# Side-chain replacements in a nanobody against an OsmC family protein

The target was an OsmC family protein from Paenibacillaceae, possibly a single domain of it. The site consisted mainly of two loops, rich in acidic and hydrophobic residues, and adjoining helical positions.

Target sequence: MAIKWLDRRYVVNHPDGSAWGTEASTAWTPIELMEASLGLCVAKSLNLAMAQDGIEADRFDVSVSSAKATSGAPRLANMELKVELPELFDPDYRDKLLQHASRICTIGNTLKKGSEIEYESA

Starting nanobody sequence: QVQLQESGGGLVEAGGSLRLSCLGSGLGDSFYIAGWFRQAPGKEREFVASIFLKTGIINYADSVKGRFTISRDNAKNTVYLQMSSLKPEDTAVYYCAGVDRGLEIVWGQGTQVTVSS

Predicted starting complex, target first:
């Protein structure tokens, strides 16, 4: 799944070319929605991190992919985010941005720590 | 379209000094980071130095630390590279670069620096 920050808004795109909020997006899987949620949260967190350094980018991209566990309960064993940053952003600055975004991203923190889930009938 | 123009390159003896300049309209207010890369014949382009244009935070490649100094004059839309204690291995085409609001690198045309032994 891919997230674009563009023209002061977030656009969420599926690998098939469809975007969130279109009829086609009603067929997106729960895993694809989880990837999109993590990607969007990280993109918003990157915007906040860059803004602290005076960077108000007009556009950037975040992509998310995941892999299922091969044993045990059905779950995602791994999720990978890719953020393409310019060569002039040195390795230390890139790491600062990613560490900052990871610290403040609610979805990322929730996936790492887990949440209690209660099932109730009405 | 913003264009970056380098100047100040030339031939210099080992141990000598040169000052490179990079001029571009909007460099001081439309760019977040500016810097210098260099490319020797047959080699990949390598990072030399960068400066965050609002905060003044500076980074250097290890190979140039203590010898090169990057600076800026935002009012003049200019970034400088003062090169000292030059070595033959510093011979390269030096490119100015800047990062714009789209997080895209804008490149200059390059200026040749040749250090003779």
């Amino acid at each position: 799944m891919a997230i674009k920050w563009l023209d002061r808004r977030y656009v969420v795109n599926h690998p098939d070319g469809s975007a969130w909020g279109t009829e086609a997006s009603t067929a997106w899987t729960p895993i694809e929605l989880m990837e999109a949620s993590l990607g969007l949260c990280v993109a918003k967190s990157l915007n906040l991190a860059m803004a602290q350094d005076g960077i108000e980018a007009d556009r950037f991209d975040v992509s998310v992919s995941s892999a299922k566990a091969t044993s045990g309960a059905p779950r995602l064993a791994n999720m990978e985010l890719k953020v393409e940053l310019p060569e002039l952003f040195d390795p230390d600055y890139r790491d600062k941005l990613l560490q900052h975004a990871s610290r403040i991203c609610t979805i990322g923190n929730t996936l790492k720590k887990g949440s209690e889930i209660e099932y109730e009938s009405a | 379209q913003v264009q970056l123009q380098e100047s100040g390159g030339g031939l210099v003896e080992a141990g000598g000094s040169l000052r490179l300049s990079c001029l571009g309209s909007g460099l001081g207010d439309s760019f977040y980071i500016a810097g210098w890369f260099r490319q020797a014949p047959g080699k990949e382009r390598e990072f030399v130095a960068s400066i965050f244009l609002k905060t003044g935070i500076i980074n250097y490649a290890d190979s140039v630390k203590g010898r090169f100094t990057i600076s800026r004059d935002n009012a003049k839309n200019t970034v400088y590279l003062q090169m000292s204690s030059l070595k033959p291995e510093d011979t390269a085409v030096y490119y100015c670069a800047g990062v714009d609001r789209g997080l895209e690198i804008v490149w200059g045309q390059g200026t040749q620096v040749t250090v003779s032994s």

Both chains are numbered sequentially, without an antibody numbering scheme. All structures and changes in binding described here were predicted, not measured.

## Trial 1: K54R, V99L and I105D

With K54R, V99L and I105D, predicted affinity rose over the starting design, giving a new running best. In CDR3, Asp105 kept isoleucine's contacts with target Pro86 and Glu87 and added hydrogen bonds to the Glu87 and Leu88 backbone, which may have outweighed repulsion from Glu87. Leu99, like valine, lay against target Pro86, Leu88 and Phe89, while Arg54 in CDR2 met target Gly54 more fully. No replacement could be credited individually.

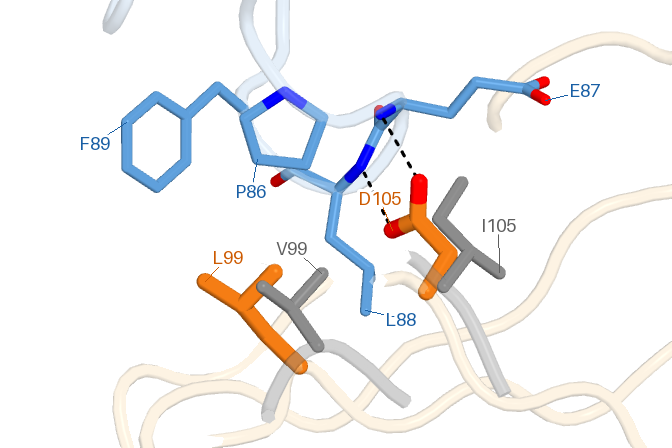
I105D and V99L near target Pro86, Glu87, Leu88 and Phe89, with old side chains gray, new ones orange and target residues blue. Here and below, any dashes link polar atoms that lie close in one sampled model; the discussion ignores those that don't recur across predictions.

## Trial 2: I58T

I58T alone made the nanobody far less likely to bind, by the model, and no reliable complex emerged. Ile58 in CDR2 had made no lasting contact with the target, so contacts did not explain the result.

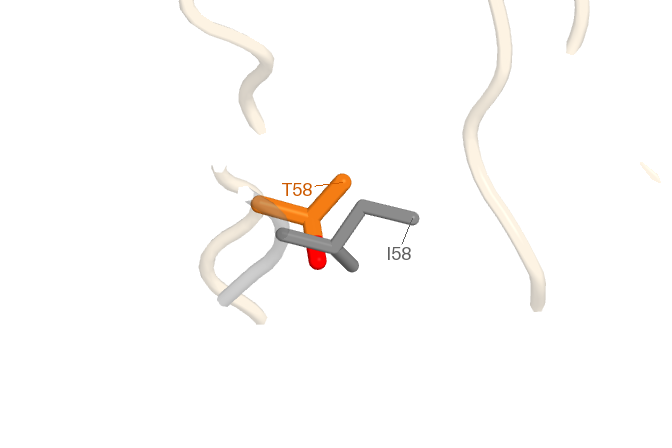
I58T, with no target residue near enough to draw.

## Trial 3: I33K, N59F and L99W

Computed binding went down sharply with I33K, N59F and L99W, leaving the binding mode uncertain. Ile33 in CDR1 and Leu99 had covered target Leu88 and Phe89, and Asn59 had touched target Asp90. Charged lysine or bulky tryptophan may have fitted the hydrophobic patch poorly.

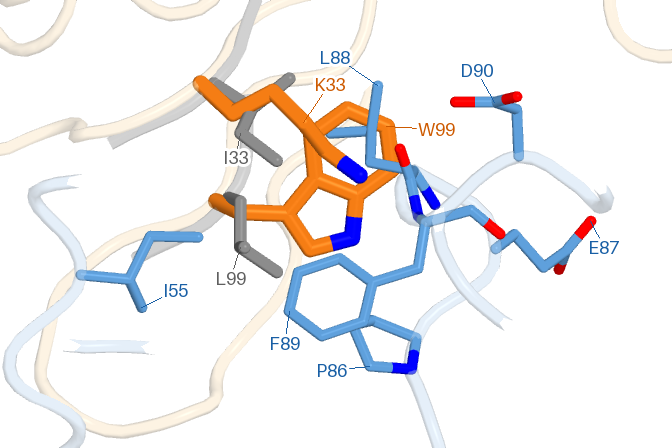
I33K and L99W overlaid on the earlier pose, near target Ile55, Pro86, Leu88 and Phe89.

## Trial 4: F52D, R54K and L103M

F52D, R54K and L103M greatly decreased predicted affinity, and the model could not place the nanobody reliably. Phe52 had rested on target Asp53, Ile55 and Tyr93, so aspartate plausibly traded nonpolar contact for repulsion. The other replacements were conservative, altering residues against target Gly54 and against Met50, Ala57 and Pro86.

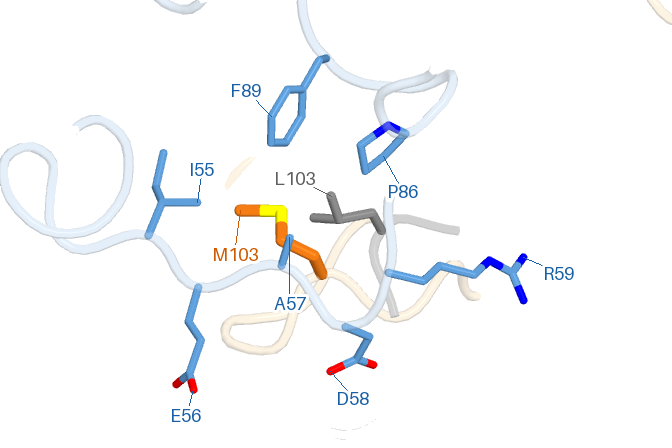
L103M near target Ile55, Ala57, Pro86 and Phe89.

## Trial 5: F52T, R54G and R101Y

Predicted affinity fell steeply with F52T, R54G and R101Y, which gave no dependable complex. The variant lost the ring against target Tyr93 and the arginines beside target Gly54 and Asp58. Less positive charge may have suited this acidic surface poorly.

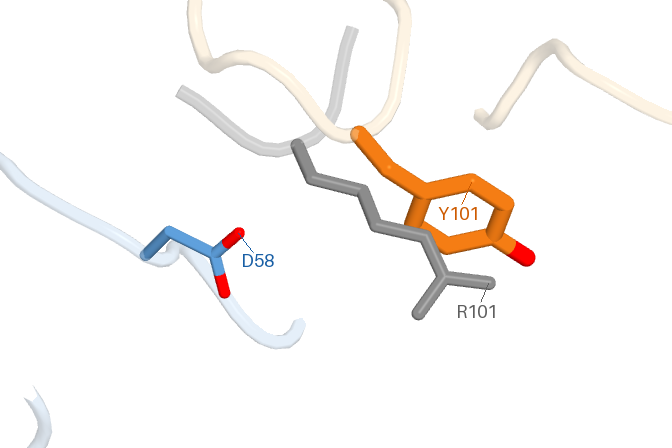
R101Y overlaid on the earlier pose, beside target Asp58.

## Trial 6: N59S, L99F and L103R

After N59S, L99F and L103R, binding was much less likely by the model, and the orientation was unresolved. Serine shortened the side chain facing target Asp90. Both leucines had touched target Pro86, in a nonpolar area where a rigid ring or a charge may have been hard to accommodate.

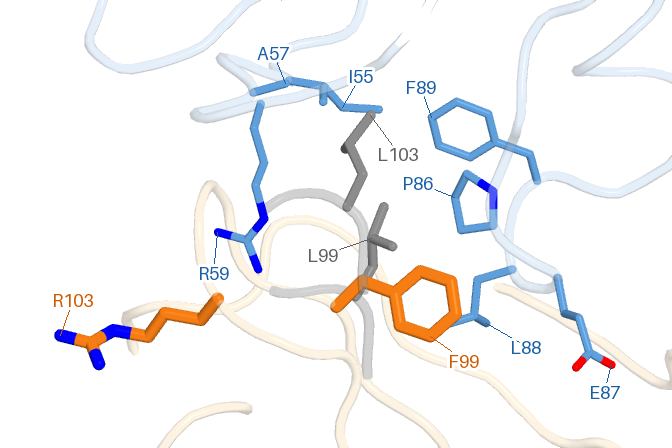
L99F and L103R overlaid on the earlier pose, near target Ala57, Pro86, Leu88 and Phe89.

## Trial 7: Y32N, I58T and G102A

Y32N, I58T and G102A increased predicted affinity and were carried forward. Asn32 preserved tyrosine's contacts with target Ile55 and Glu56, including the hydrogen bond to the Glu56 backbone, so the ring appeared dispensable. Ala102 settled against target Arg59, which glycine had only grazed, and Arg54 gained a hydrogen bond to the target Gly54 backbone. Thr58 stayed off the interface, and why it was tolerated here but not alone remained unclear.

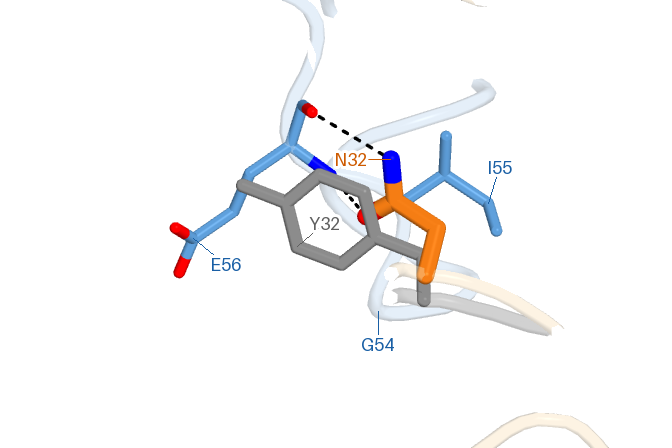
Y32N near target Gly54, Ile55 and Glu56.

## Trial 8: N32S, G35S and L99M

N32S, G35S and L99M sent computed binding far down, with no trustworthy placement. Serine may have been too short to maintain Asn32's hydrogen bond to target Glu56. Crowding was also possible at target Leu88, which Gly35 had skimmed and Leu99 had covered.

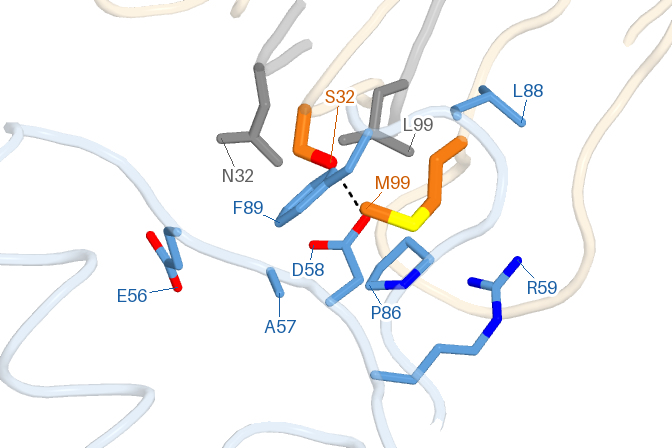
L99M and N32S near target Glu56, Pro86, Leu88 and Phe89.

## Trial 9: F52R, G98N and L99F

A large fall in predicted affinity followed F52R, G98N and L99F, and no convincing complex formed. Arginine replaced the ring against target Ile55 and Tyr93, while positions 98 and 99 both grew beside target Leu88. Lost packing or crowding could have been responsible.

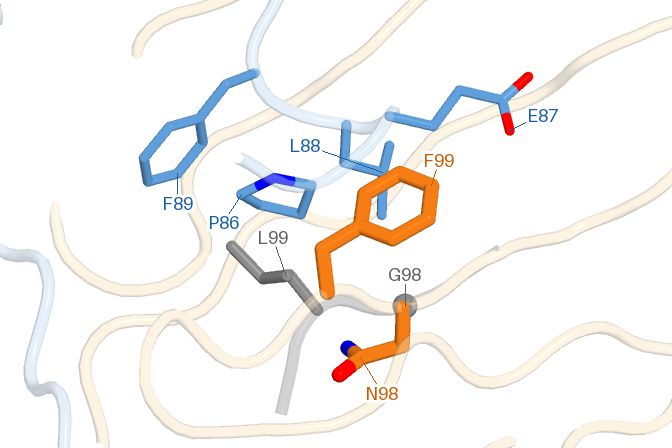
L99F and G98N overlaid on the earlier pose, near target Pro86, Leu88 and Phe89.

## Trial 10: I33A

With I33A alone, predicted affinity rose, and this became the running best. Isoleucine had contacted target Ile55, Leu88 and Phe89, whereas alanine only brushed Leu88, and Leu99 also lost its Leu88 contact. In exchange, binder Phe52 reached target Asp53, Thr55 hydrogen-bonded to the Asp53 backbone, and Phe47 regained an earlier contact with target Asp90. The smaller side chain probably let CDR2 seat more closely.

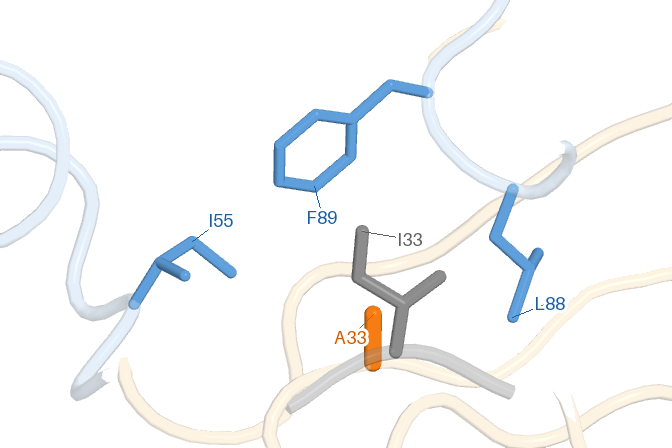
I33A near target Ile55, Leu88 and Phe89.

## Trial 11: A33M, A102S and D105E

Predicted affinity decreased with A33M, A102S and D105E. Ser102 still met target Arg59, and Glu105 retained the backbone hydrogen bonds. Met33 restored contact with target Ile55, Leu88 and Phe89, but binder Thr55 and Ile57 lost hold of target Asp53. This fitted the inference that bulk at position 33 hindered CDR2, although A33M was not tested alone.

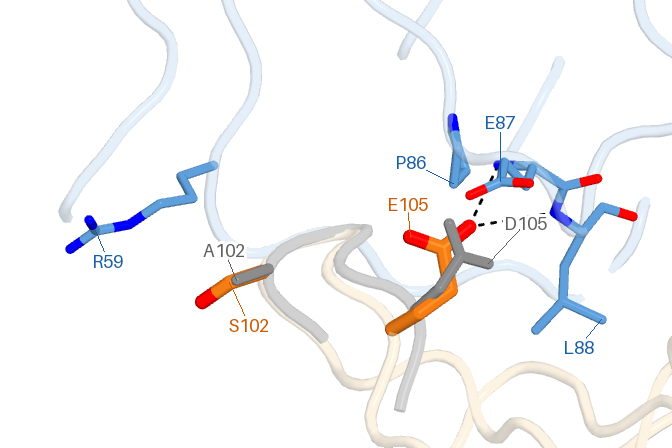
D105E and A102S near target Arg59, Pro86, Glu87 and Leu88.

## Trial 12: S50D

S50D lowered computed binding markedly. Serine in CDR2 had lightly touched target Leu88 and Asp90; aspartate kept only the former, and binder Ala97 lost its Leu88 contact. A carboxylate was probably unfavorable between a hydrophobic side chain and another acid.

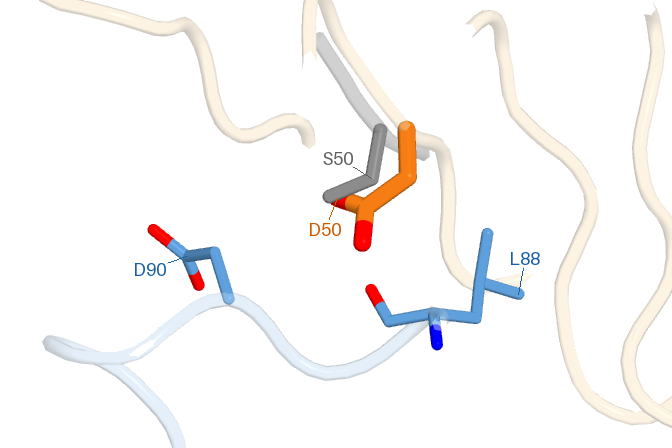
S50D near target Leu88 and Asp90.

## Trial 13: G98L

By the model, the G98L variant was far less likely to bind, and it adopted no reliable orientation. Gly98 had lain at the edge of target Leu88. Leucine may have lacked room there, or CDR3 may have needed glycine's backbone flexibility.

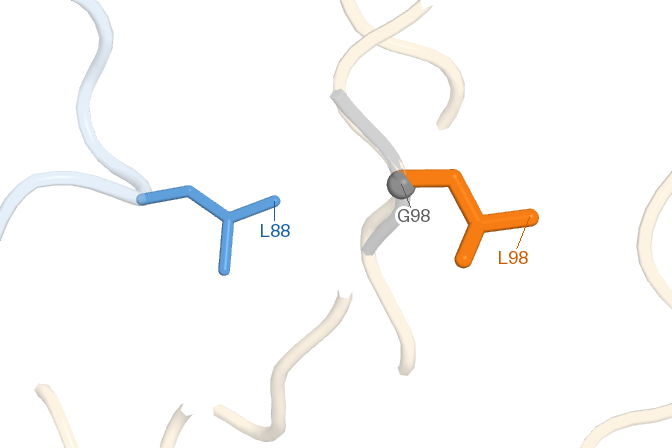
G98L overlaid on the earlier pose, beside target Leu88.

## Trial 14: I57T, L99V and D105Y

Together, I57T, L99V and D105Y caused a large decrease in predicted affinity and left the complex undefined. Tyrosine removed the carboxylate that had bonded to the target Glu87 and Leu88 backbone, a plausible cause. The smaller Thr57 and Val99 may also have loosened packing on target Asp53 and on Pro86 and Phe89, respectively.

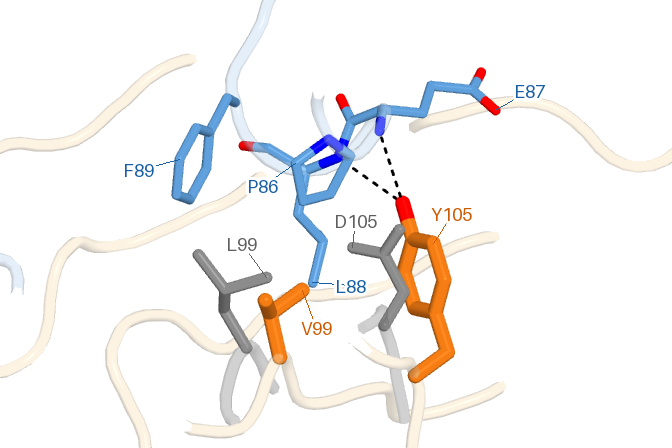
D105Y and L99V near target Pro86, Glu87, Leu88 and Phe89.

## Trial 15: N32K, I57L and A102I

Computed binding went down substantially with N32K, I57L and A102I. Lys32 kept the hydrogen bond to the target Glu56 backbone but lost asparagine's packing. Leu57 left target Asp53, and Ile102 left Arg59, only grazing Asp58. Binder Arg54 and Arg101 lost their contact and salt bridge, respectively, with target Glu56, suggesting a generally looser grip on this loop.

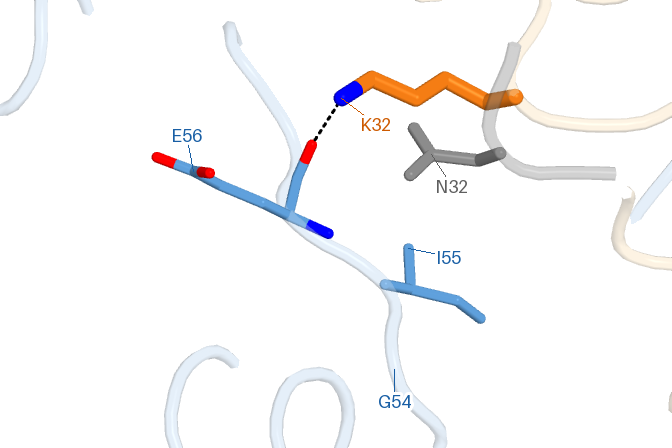
N32K near target Gly54, Ile55 and Glu56.

## Trial 16: R54Y, G98L and R101Y

Predicted affinity fell heavily with R54Y, G98L and R101Y, and no credible complex was found. Arg54 had hydrogen-bonded to the target Gly54 backbone, and Arg101 had formed salt bridges with target Glu56 and Asp58, which tyrosine could not reproduce. However, G98L had caused a large fall alone, so the arginines' contribution remained uncertain.

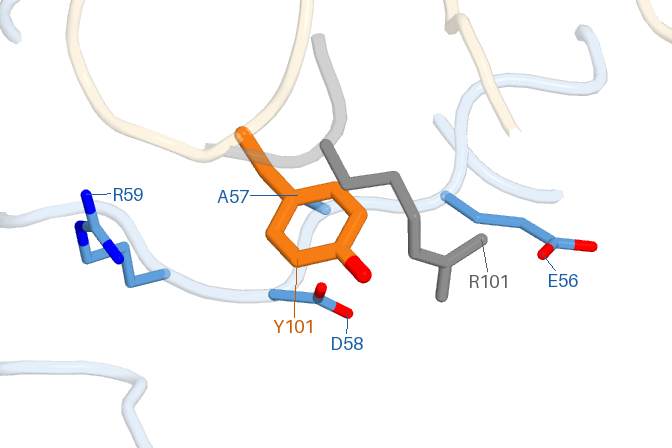
R101Y overlaid on the earlier pose, near target Glu56, Ala57, Asp58 and Arg59.

## The final design

The best design came from trial 10 and carried Y32N, I33A, K54R, I58T, V99L, G102A and I105D. Its predicted affinity was far above that of the start, and its interface was modelled with confidence.

Final sequence: QVQLQESGGGLVEAGGSLRLSCLGSGLGDSFNAAGWFRQAPGKEREFVASIFLRTGITNYADSVKGRFTISRDNAKNTVYLQMSSLKPEDTAVYYCAGLDRALEDVWGQGTQVTVSS

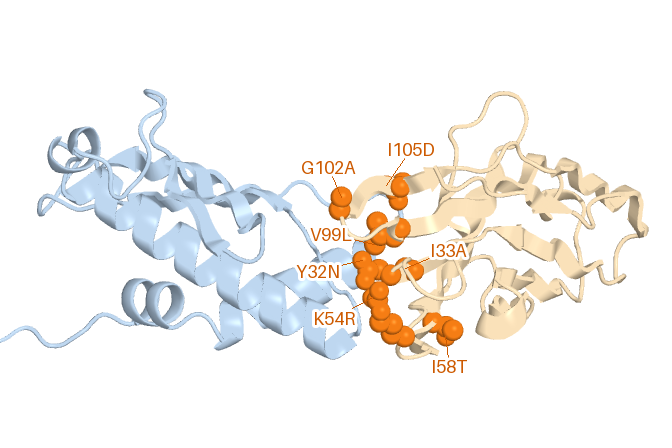
The final complex, with the target pale blue, the binder pale orange and side chains differing from the start as orange spheres.

## What the target wants from a binder

The predictions favored moderately sized nonpolar side chains on the target's hydrophobic patches: binder Leu99 on Pro86 and Phe89, Leu103 on Met50, Ala57, Phe60 and Pro86, and the aromatic Phe52 on Ile55 and Tyr93. Framework Phe37 and Phe47 added packing along the Glu87–Asp90 loop.

They also favored polar groups that reached the target backbone: binder Asp105 to Glu87 and Leu88, Asn32 to Glu56, Arg54 to Gly54 and Thr55 to Asp53. Complementary charges completed the interface, pairing binder Arg101 with Glu56 and Asp58, Arg45 with Glu87, and Glu104 with Arg59.

Single replacements gave the clearest guidance, favoring alanine at binder position 33 and glycine at 98, and arguing against aspartate at 50. Combined replacements suggested, less certainly, keeping position 102 small and avoiding aromatics at 99, charge at 33 or 103, and loss of the ring at 52.